Reading a nanobody interface, substitution by substitution

The target is a methylated-DNA--[protein]-cysteine S-methyltransferase from Thermovirga: MVKLKVIPENTQLAKCCLSSSLGTWWVVWSDEGIVRTTTTNDERFRSIQESNPPDWLKCAWRDFWNGHKVDVVFCAYKKPQPFTMKVYETVYSIPFGSTLTYKEVAYLAGNVRASRAVGTIMRSNPWALFVPCHRVVGSDGSMRGYGGPEGIELKKALLAFERTLRLDN

The binder, a nanobody, starts as: QVQLQESGGGLVQPGGSLRLSCAASGSTISNNNVGWYRQVPGKERELVATISSDGTTNFADSARGRFTISRGNAKNTVYLQMNNLKPEDTAVYYCWSFSLRPGGPKTWGQGTQVTVSS

Every structure and outcome here is a computational prediction, and none is measured. Residues are numbered sequentially along each chain, without an antibody numbering scheme.

The site includes the target's helical residues Glu104, Tyr107 and Leu108, loop residues Pro95 and Leu100, and the charged Lys86, Arg113 and Arg166. The binder meets it with its three CDR loops and part of its framework. Substitutions are always in the binder, and each candidate is built on, and compared with, the best design so far.

In CDR3, Leu100 has no steady contact with the target, while Pro105 rests against the target's Arg166. Does Leu100→Thr + Pro105→Ser favour or disfavour binding? It strongly favours predicted binding, and both substitutions are carried forward. Thr100 now packs against the target's Ser93, Ser105 only grazes its Ser98 and Arg166, and the salt bridge from binder Asp54 to target Lys86 disappears. A small polar residue may suit the neighbourhood of Ser93, but the two effects cannot be separated.

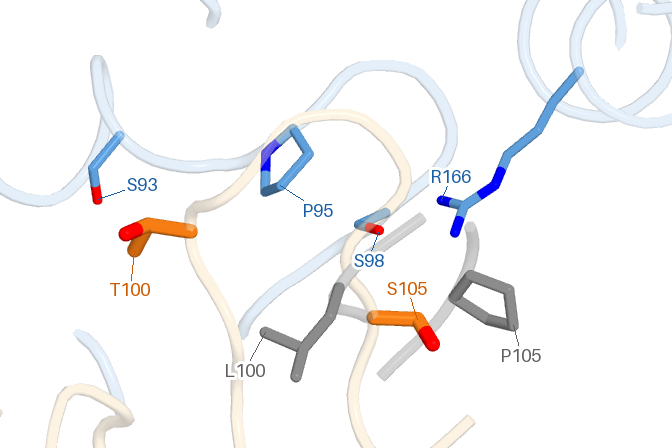
Leu100→Thr + Pro105→Ser near target Ser93, Pro95, Ser98 and Arg166, with old side chains gray, new ones orange and target residues blue. The close-ups each come from a single predicted structure, whose polar contacts are dashed; the discussion ignores those that don't recur across predictions.

Ser52, in CDR2, lightly touches the target's Leu108. Is Ser52→Phe expected to increase affinity? No; a large decrease is expected. The candidate cannot be placed confidently on the target, perhaps because there is no room for an aromatic ring here.

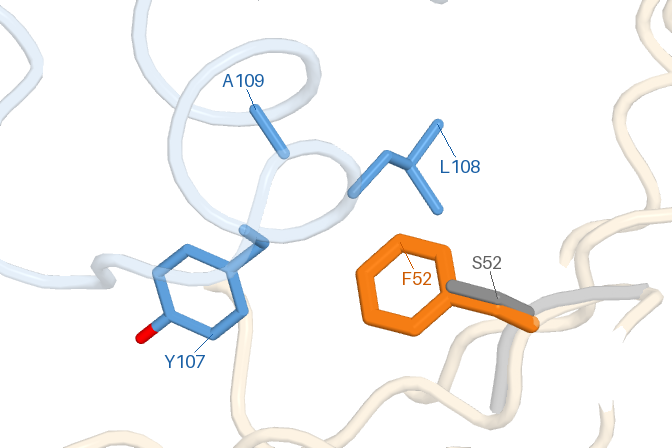
Ser52→Phe, overlaid on the earlier pose, near target Tyr107, Leu108 and Ala109.

Ser99, in CDR3, brushes the target's Pro95. Which way does binding move with Ser99→Asn? Sharply downward, in the prediction. Asn99 makes the same faint contact, and binder Ser52 even gains a hydrogen bond to the backbone of target Leu108, so the contacts do not explain the drop.

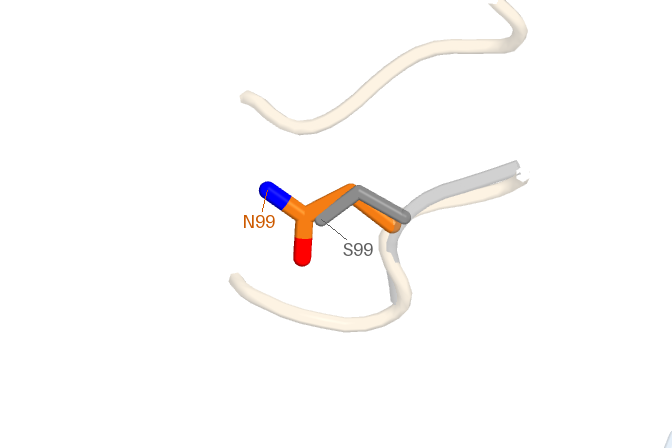
Ser99→Asn, with no target residue close enough to draw.

Thr50, in CDR2, packs against the target's Tyr107, and the backbone of Gly104, in CDR3, hydrogen-bonds to its Ser98 and Arg166. Does Thr50→Asn + Gly104→Phe favour binding? It strongly disfavours predicted binding, leaving no reliable pose. Asparagine may be a poorer partner for the tyrosine ring, or phenylalanine may disturb the loop's close approach.

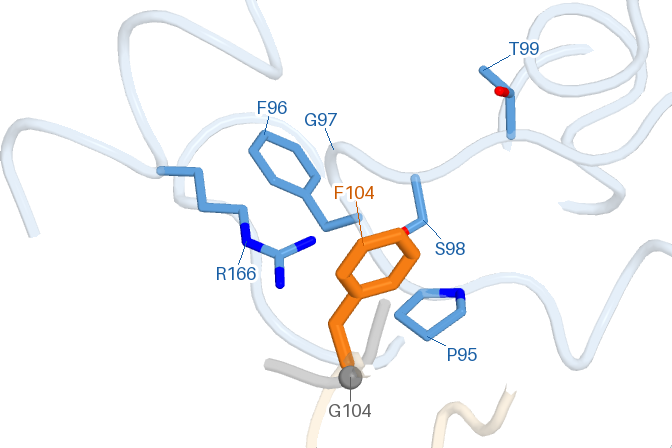
Gly104→Phe, overlaid on the earlier pose, near target Pro95, Ser98 and Arg166.

Phe59, in CDR2, just reaches the target's Tyr107 and Val112, and Gly104 still makes its backbone bonds. Should Phe59→Trp + Gly104→Thr raise affinity? No; a large decrease is expected. Trp59 adds no contact, while Thr104 loses the bonds and merely skims the target's Pro95 and Ser98. That loss may matter in this version of the loop, though the tryptophan could also be responsible.

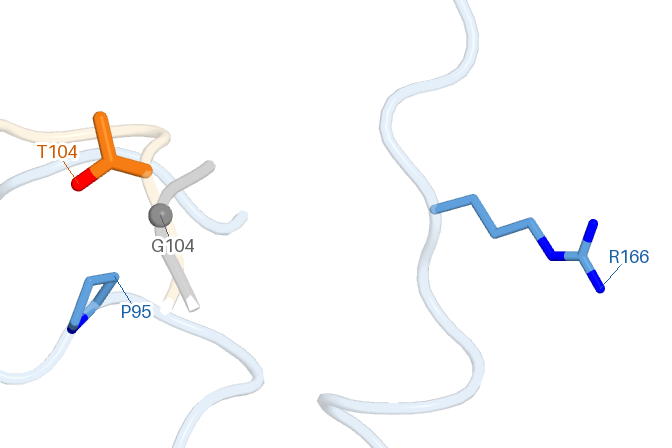
Gly104→Thr near target Pro95 and Arg166.

Pro102, in CDR3, has no lasting contact, and Ser105 grazes the target's Ser98 and Arg166. In which direction does Pro102→Gly + Ser105→Pro shift binding? Upward: predicted binding improves, and both substitutions are kept. Gly102 stays off the target, but the restored Pro105 again packs against target Arg166. The binder's Asp54 regains its salt bridge, its Trp96 reaches target Leu108, and its Lys106 backbone bonds to target Ser98. Flexibility at one position and rigidity at the other may seat the loop better. Evidently the earlier gain can survive without Ser105.

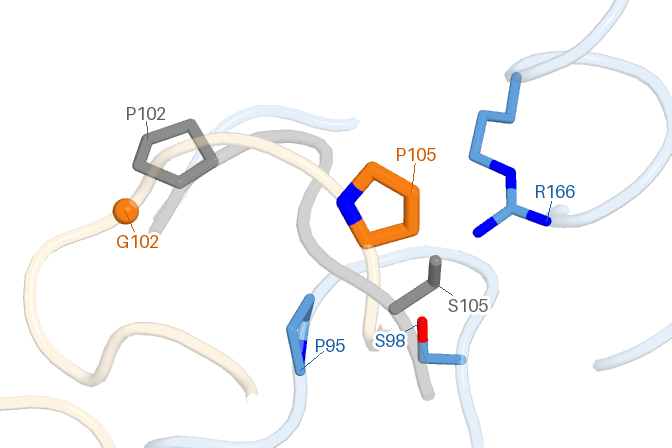
Pro102→Gly + Ser105→Pro near target Pro95, Ser98 and Arg166.

Ile51, in CDR2, has only marginal contact with the target's Leu108. Does Ile51→Leu favour or disfavour binding? It is predicted to do neither, and Ile51 stays. Leucine keeps the same light touch, as might be expected of a similar side chain that contributes little to the interface.

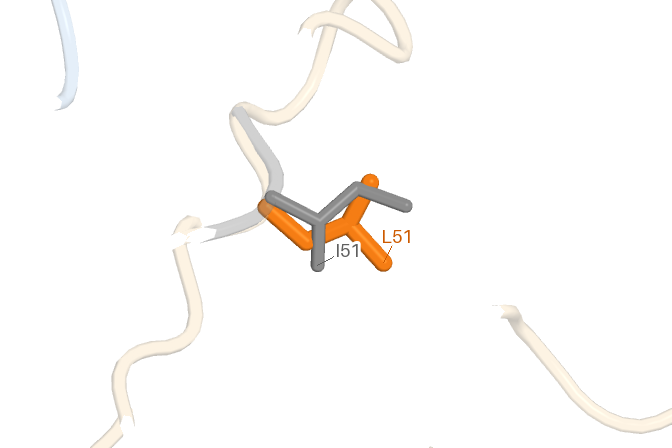
Ile51→Leu, with no target residue within drawing range.

Asn33, in CDR1, lies against the target's Leu108, and Trp96, in CDR3, against its Glu104 and Leu108. Is Asn33→Leu + Trp96→Asn expected to increase affinity? No; a large decrease is expected, and no confident pose emerges. Removing the broad indole surface from the target helix is a plausible cause, although losing the polar Asn33 may also count.

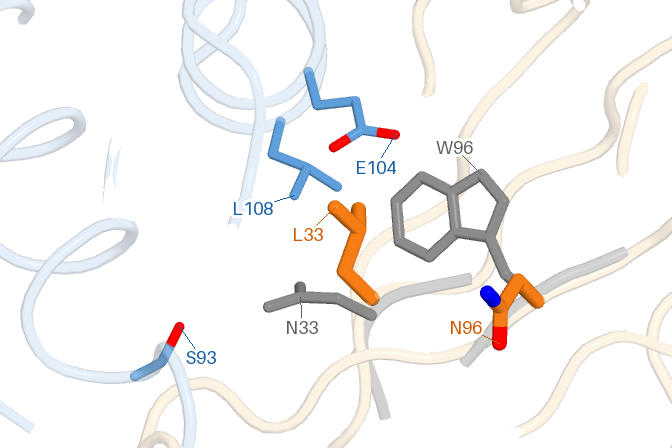
Asn33→Leu + Trp96→Asn, overlaid on the earlier pose, near target Ser93, Glu104 and Leu108.

Asn58, in CDR2, hydrogen-bonds to the backbone of target Tyr107 and packs against that residue, Gly110 and Val112. Pro105 leans on target Arg166. Which way does Asn58→Tyr + Pro105→Lys move binding? Downward: predicted binding deteriorates greatly, and the binder's placement becomes uncertain. Tyrosine may be too long to make the backbone bond, and lysine would bring a positive charge near arginine. Either could be enough.

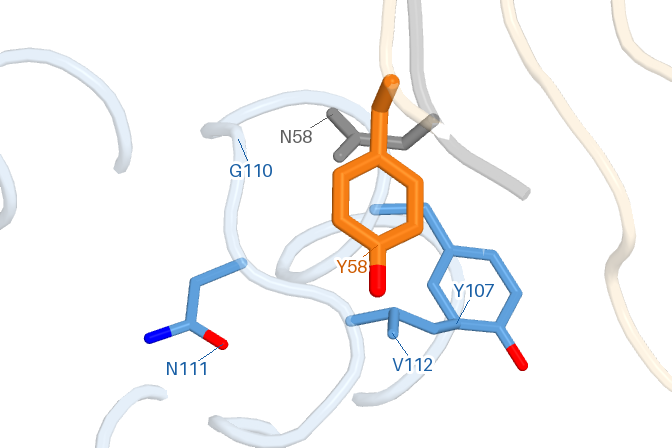
Asn58→Tyr near target Tyr107, Gly110, Asn111 and Val112.

Thr50 contacts the target's Tyr107 and Leu108, while Phe98, in CDR3, sits among its Ser93, Pro95, Leu100 and Leu108. Does Thr50→Ile + Phe98→Tyr help or hinder binding? Neither, by prediction, so the pair is not adopted. Ile50, branched like threonine, keeps both contacts and adds target Glu104, whereas Tyr98 retains only Pro95 and Leu100. Binder Trp96 gains a hydrogen bond to Glu104 but leaves Leu108, and the Asp54 salt bridge and Asn58's contact with target Gly110 go. Gains and losses may cancel.

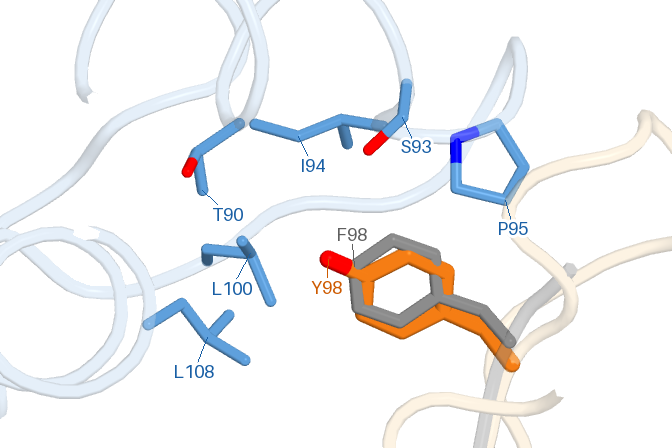
Phe98→Tyr near target Ser93, Pro95, Leu100 and Leu108.

In the present loop, Gly104 only brushes the target's Pro95. Should Gly104→Pro increase affinity? No; essentially no change is expected, and glycine stays. Proline touches Pro95 just as lightly, and the backbone of binder Thr100 gains a hydrogen bond to target Lys69. Glycine is thus dispensable here, perhaps because its earlier backbone bonds are already gone.

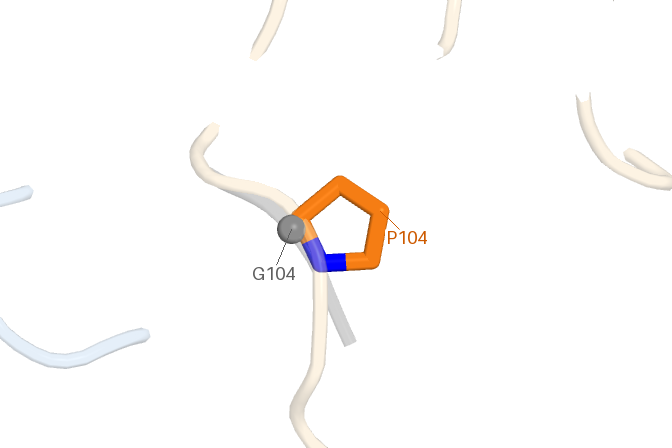
Gly104→Pro, with no target residue near enough to show.

Asn33 packs against the target's Leu108, and Phe59 skims its Tyr107 and Val112. What is the direction of any change with Asn33→Tyr + Phe59→Met? Steeply downward for predicted binding. Tyr33 keeps Leu108 and adds target Thr90, while Met59 touches what phenylalanine did. These contacts offer no explanation, and neither substitution can be singled out.

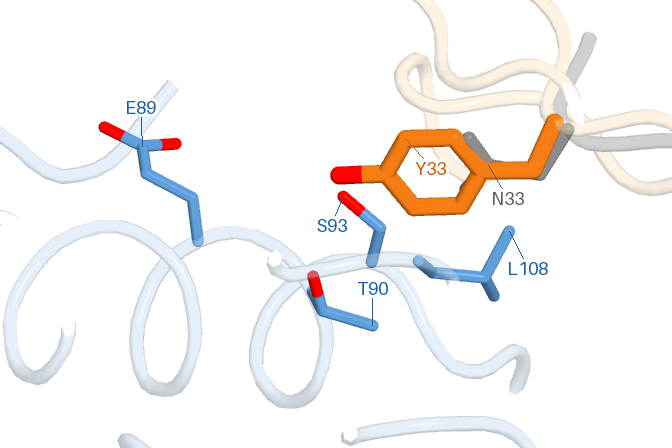
Asn33→Tyr near target Glu89, Thr90, Ser93 and Leu108.

Asn58 bonds to the backbone of target Tyr107 and packs against Tyr107, Gly110 and Val112. Does Asn58→Ser favour or disfavour binding? It favours predicted binding and is carried forward. Serine preserves the hydrogen bond and the packing on Tyr107 while giving up the other two contacts. The likely lesson is that a shorter polar side chain makes the useful bond with less crowding.

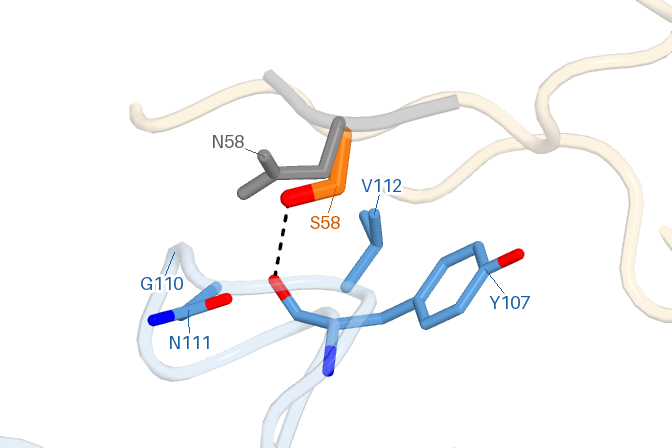
Asn58→Ser near target Tyr107, Gly110, Asn111 and Val112.

Gly103, in CDR3, makes a glancing contact with the target's Pro95. Is Gly103→Tyr expected to increase affinity? No; affinity is expected to stay about level, and glycine is retained. The ring finds no steady partner and probably faces solvent. A new hydrogen bond from binder Thr56 to target Lys86 brings no evident benefit.

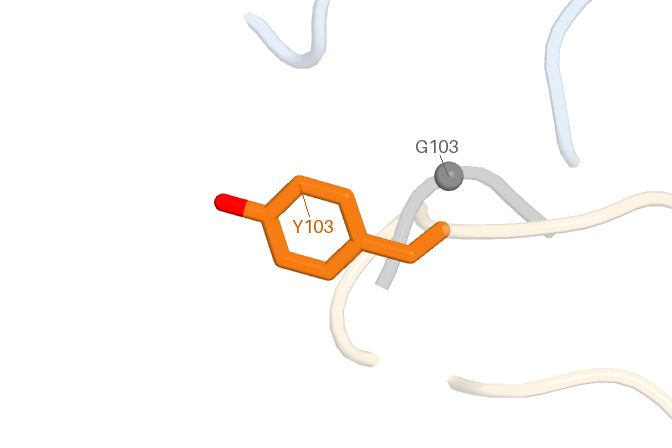
Gly103→Tyr, with no target residue close enough to draw.

Phe98 packs against the target's Ser93, Pro95, Leu100 and Leu108. Which way does Phe98→Val shift binding? In no clear direction, according to the prediction, so Phe98 remains. Valine holds only Pro95, while binder Trp96 loses target Leu108 and binder Lys106 loses target Leu100. The ring's wider contacts apparently matter less than they seem to.

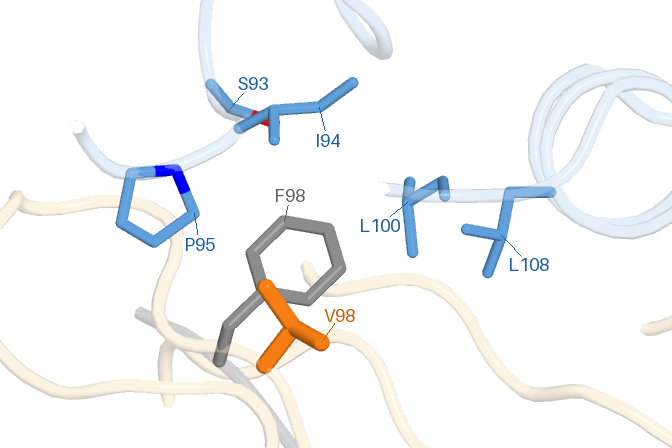
Phe98→Val near target Ser93, Pro95, Leu100 and Leu108.

Ser58 bonds to and packs against the target's Tyr107, and Phe98 occupies the patch around its Pro95. Does Ser58→Pro + Phe98→Met favour binding? It strongly disfavours predicted binding. Pro58 has no steady contact, and Met98 keeps target Pro95 and Leu100. The binder's Asp54 salt bridge and Trp96 contact with Leu108 vanish, and the backbone bond to target Ser98 passes from Lys106 to Gly104. Since position 98 tolerates valine, suspicion falls on proline, which cannot donate a hydrogen bond.

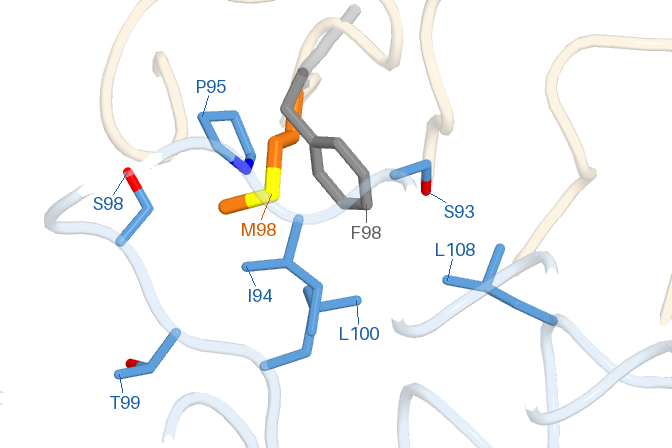
Phe98→Met near target Ser93, Pro95, Leu100 and Leu108.

Phe98 has those same partners, and Pro105 rests on the target's Arg166. Should Phe98→Leu + Pro105→Ser raise affinity? No; little change is expected, and neither is kept. Leu98 holds target Pro95 and Leu100, and Ser105 grazes target Ser98 and Arg166. Binder Gly104 again takes over the Ser98 bond, while binder Trp96 and Lys106 lose their packing on Leu108 and Leu100, respectively. The loop seems able to settle in more than one comparable way.

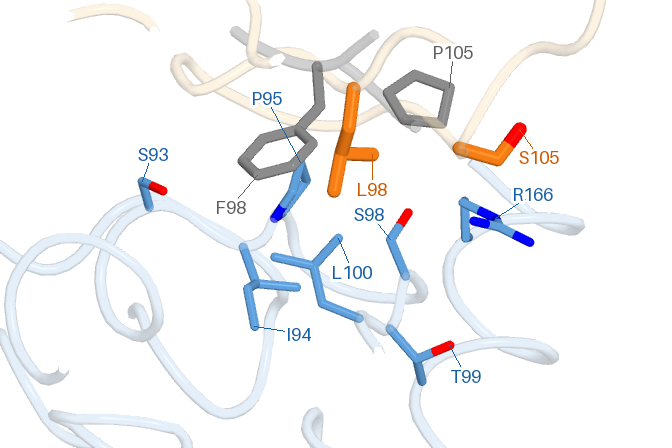
Phe98→Leu + Pro105→Ser near target Pro95, Ser98, Leu100 and Arg166.

Gly103 lightly touches the target's Pro95. In which direction does Gly103→Leu move binding? Neither up nor down, in the prediction, and glycine stays. Like tyrosine, leucine makes no lasting contact, and binder Thr56 bonds to target Lys86. This position probably points away from the interface.

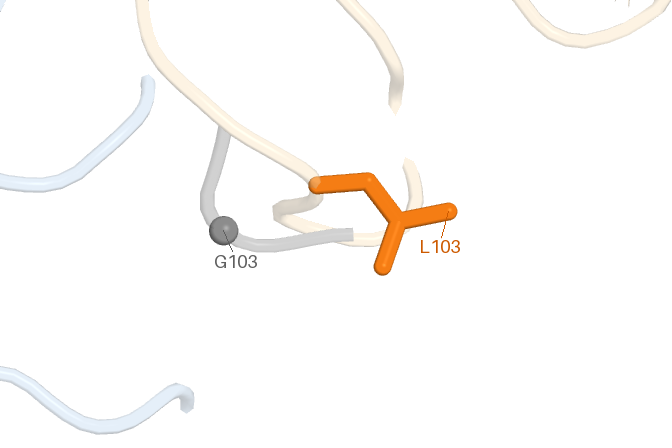
Gly103→Leu, with no target residue within drawing range.

The best design overall carries Asn58→Ser + Leu100→Thr + Pro102→Gly. It has a confidently modelled interface and is predicted to bind far better than the starting design: QVQLQESGGGLVQPGGSLRLSCAASGSTISNNNVGWYRQVPGKERELVATISSDGTTSFADSARGRFTISRGNAKNTVYLQMNNLKPEDTAVYYCWSFSTRGGGPKTWGQGTQVTVSS

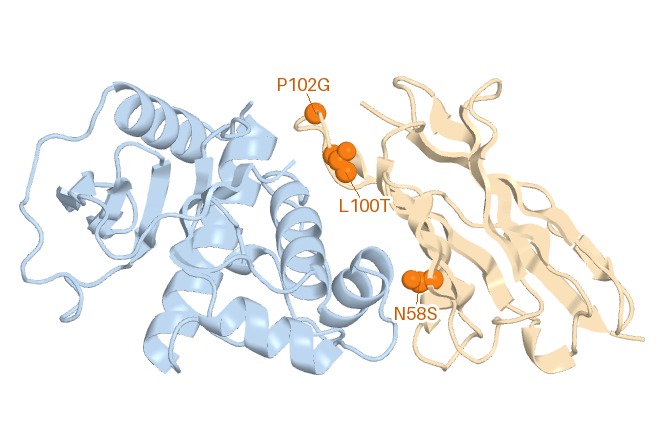
The final complex, with the target pale blue, the binder pale orange and side chains that differ from the start as orange spheres.

The predictions favour a binder that covers the target helix bearing Glu104, Tyr107 and Leu108. Binder Tyr37 hydrogen-bonds to Glu104 and Lys106 pairs with its charge, while Leu47, Thr50 and Trp96 supply packing. Binder position 58 does best with a small polar side chain that bonds to the backbone of Tyr107. In CDR3, the favoured combination is Thr100 against target Ser93, a flexible Gly102, and Pro105 against target Arg166. Binder Asn33 also hydrogen-bonds to Ser93 in the final model, and Asp54 and Asp61 pair with the target's Lys86 and Arg113, although the Asp54 bridge appears optional.

Binder position 98 accepts several hydrophobic side chains against target Pro95, and the substitutions tried at 51 and 103 make little difference. The predictions argue against phenylalanine at 52 and asparagine at 99. With less certainty, because they occur only in pairs, they also warn against replacing Asn33, Phe59 or Trp96, placing tyrosine or proline at 58, or putting lysine at 105 beside the target's Arg166.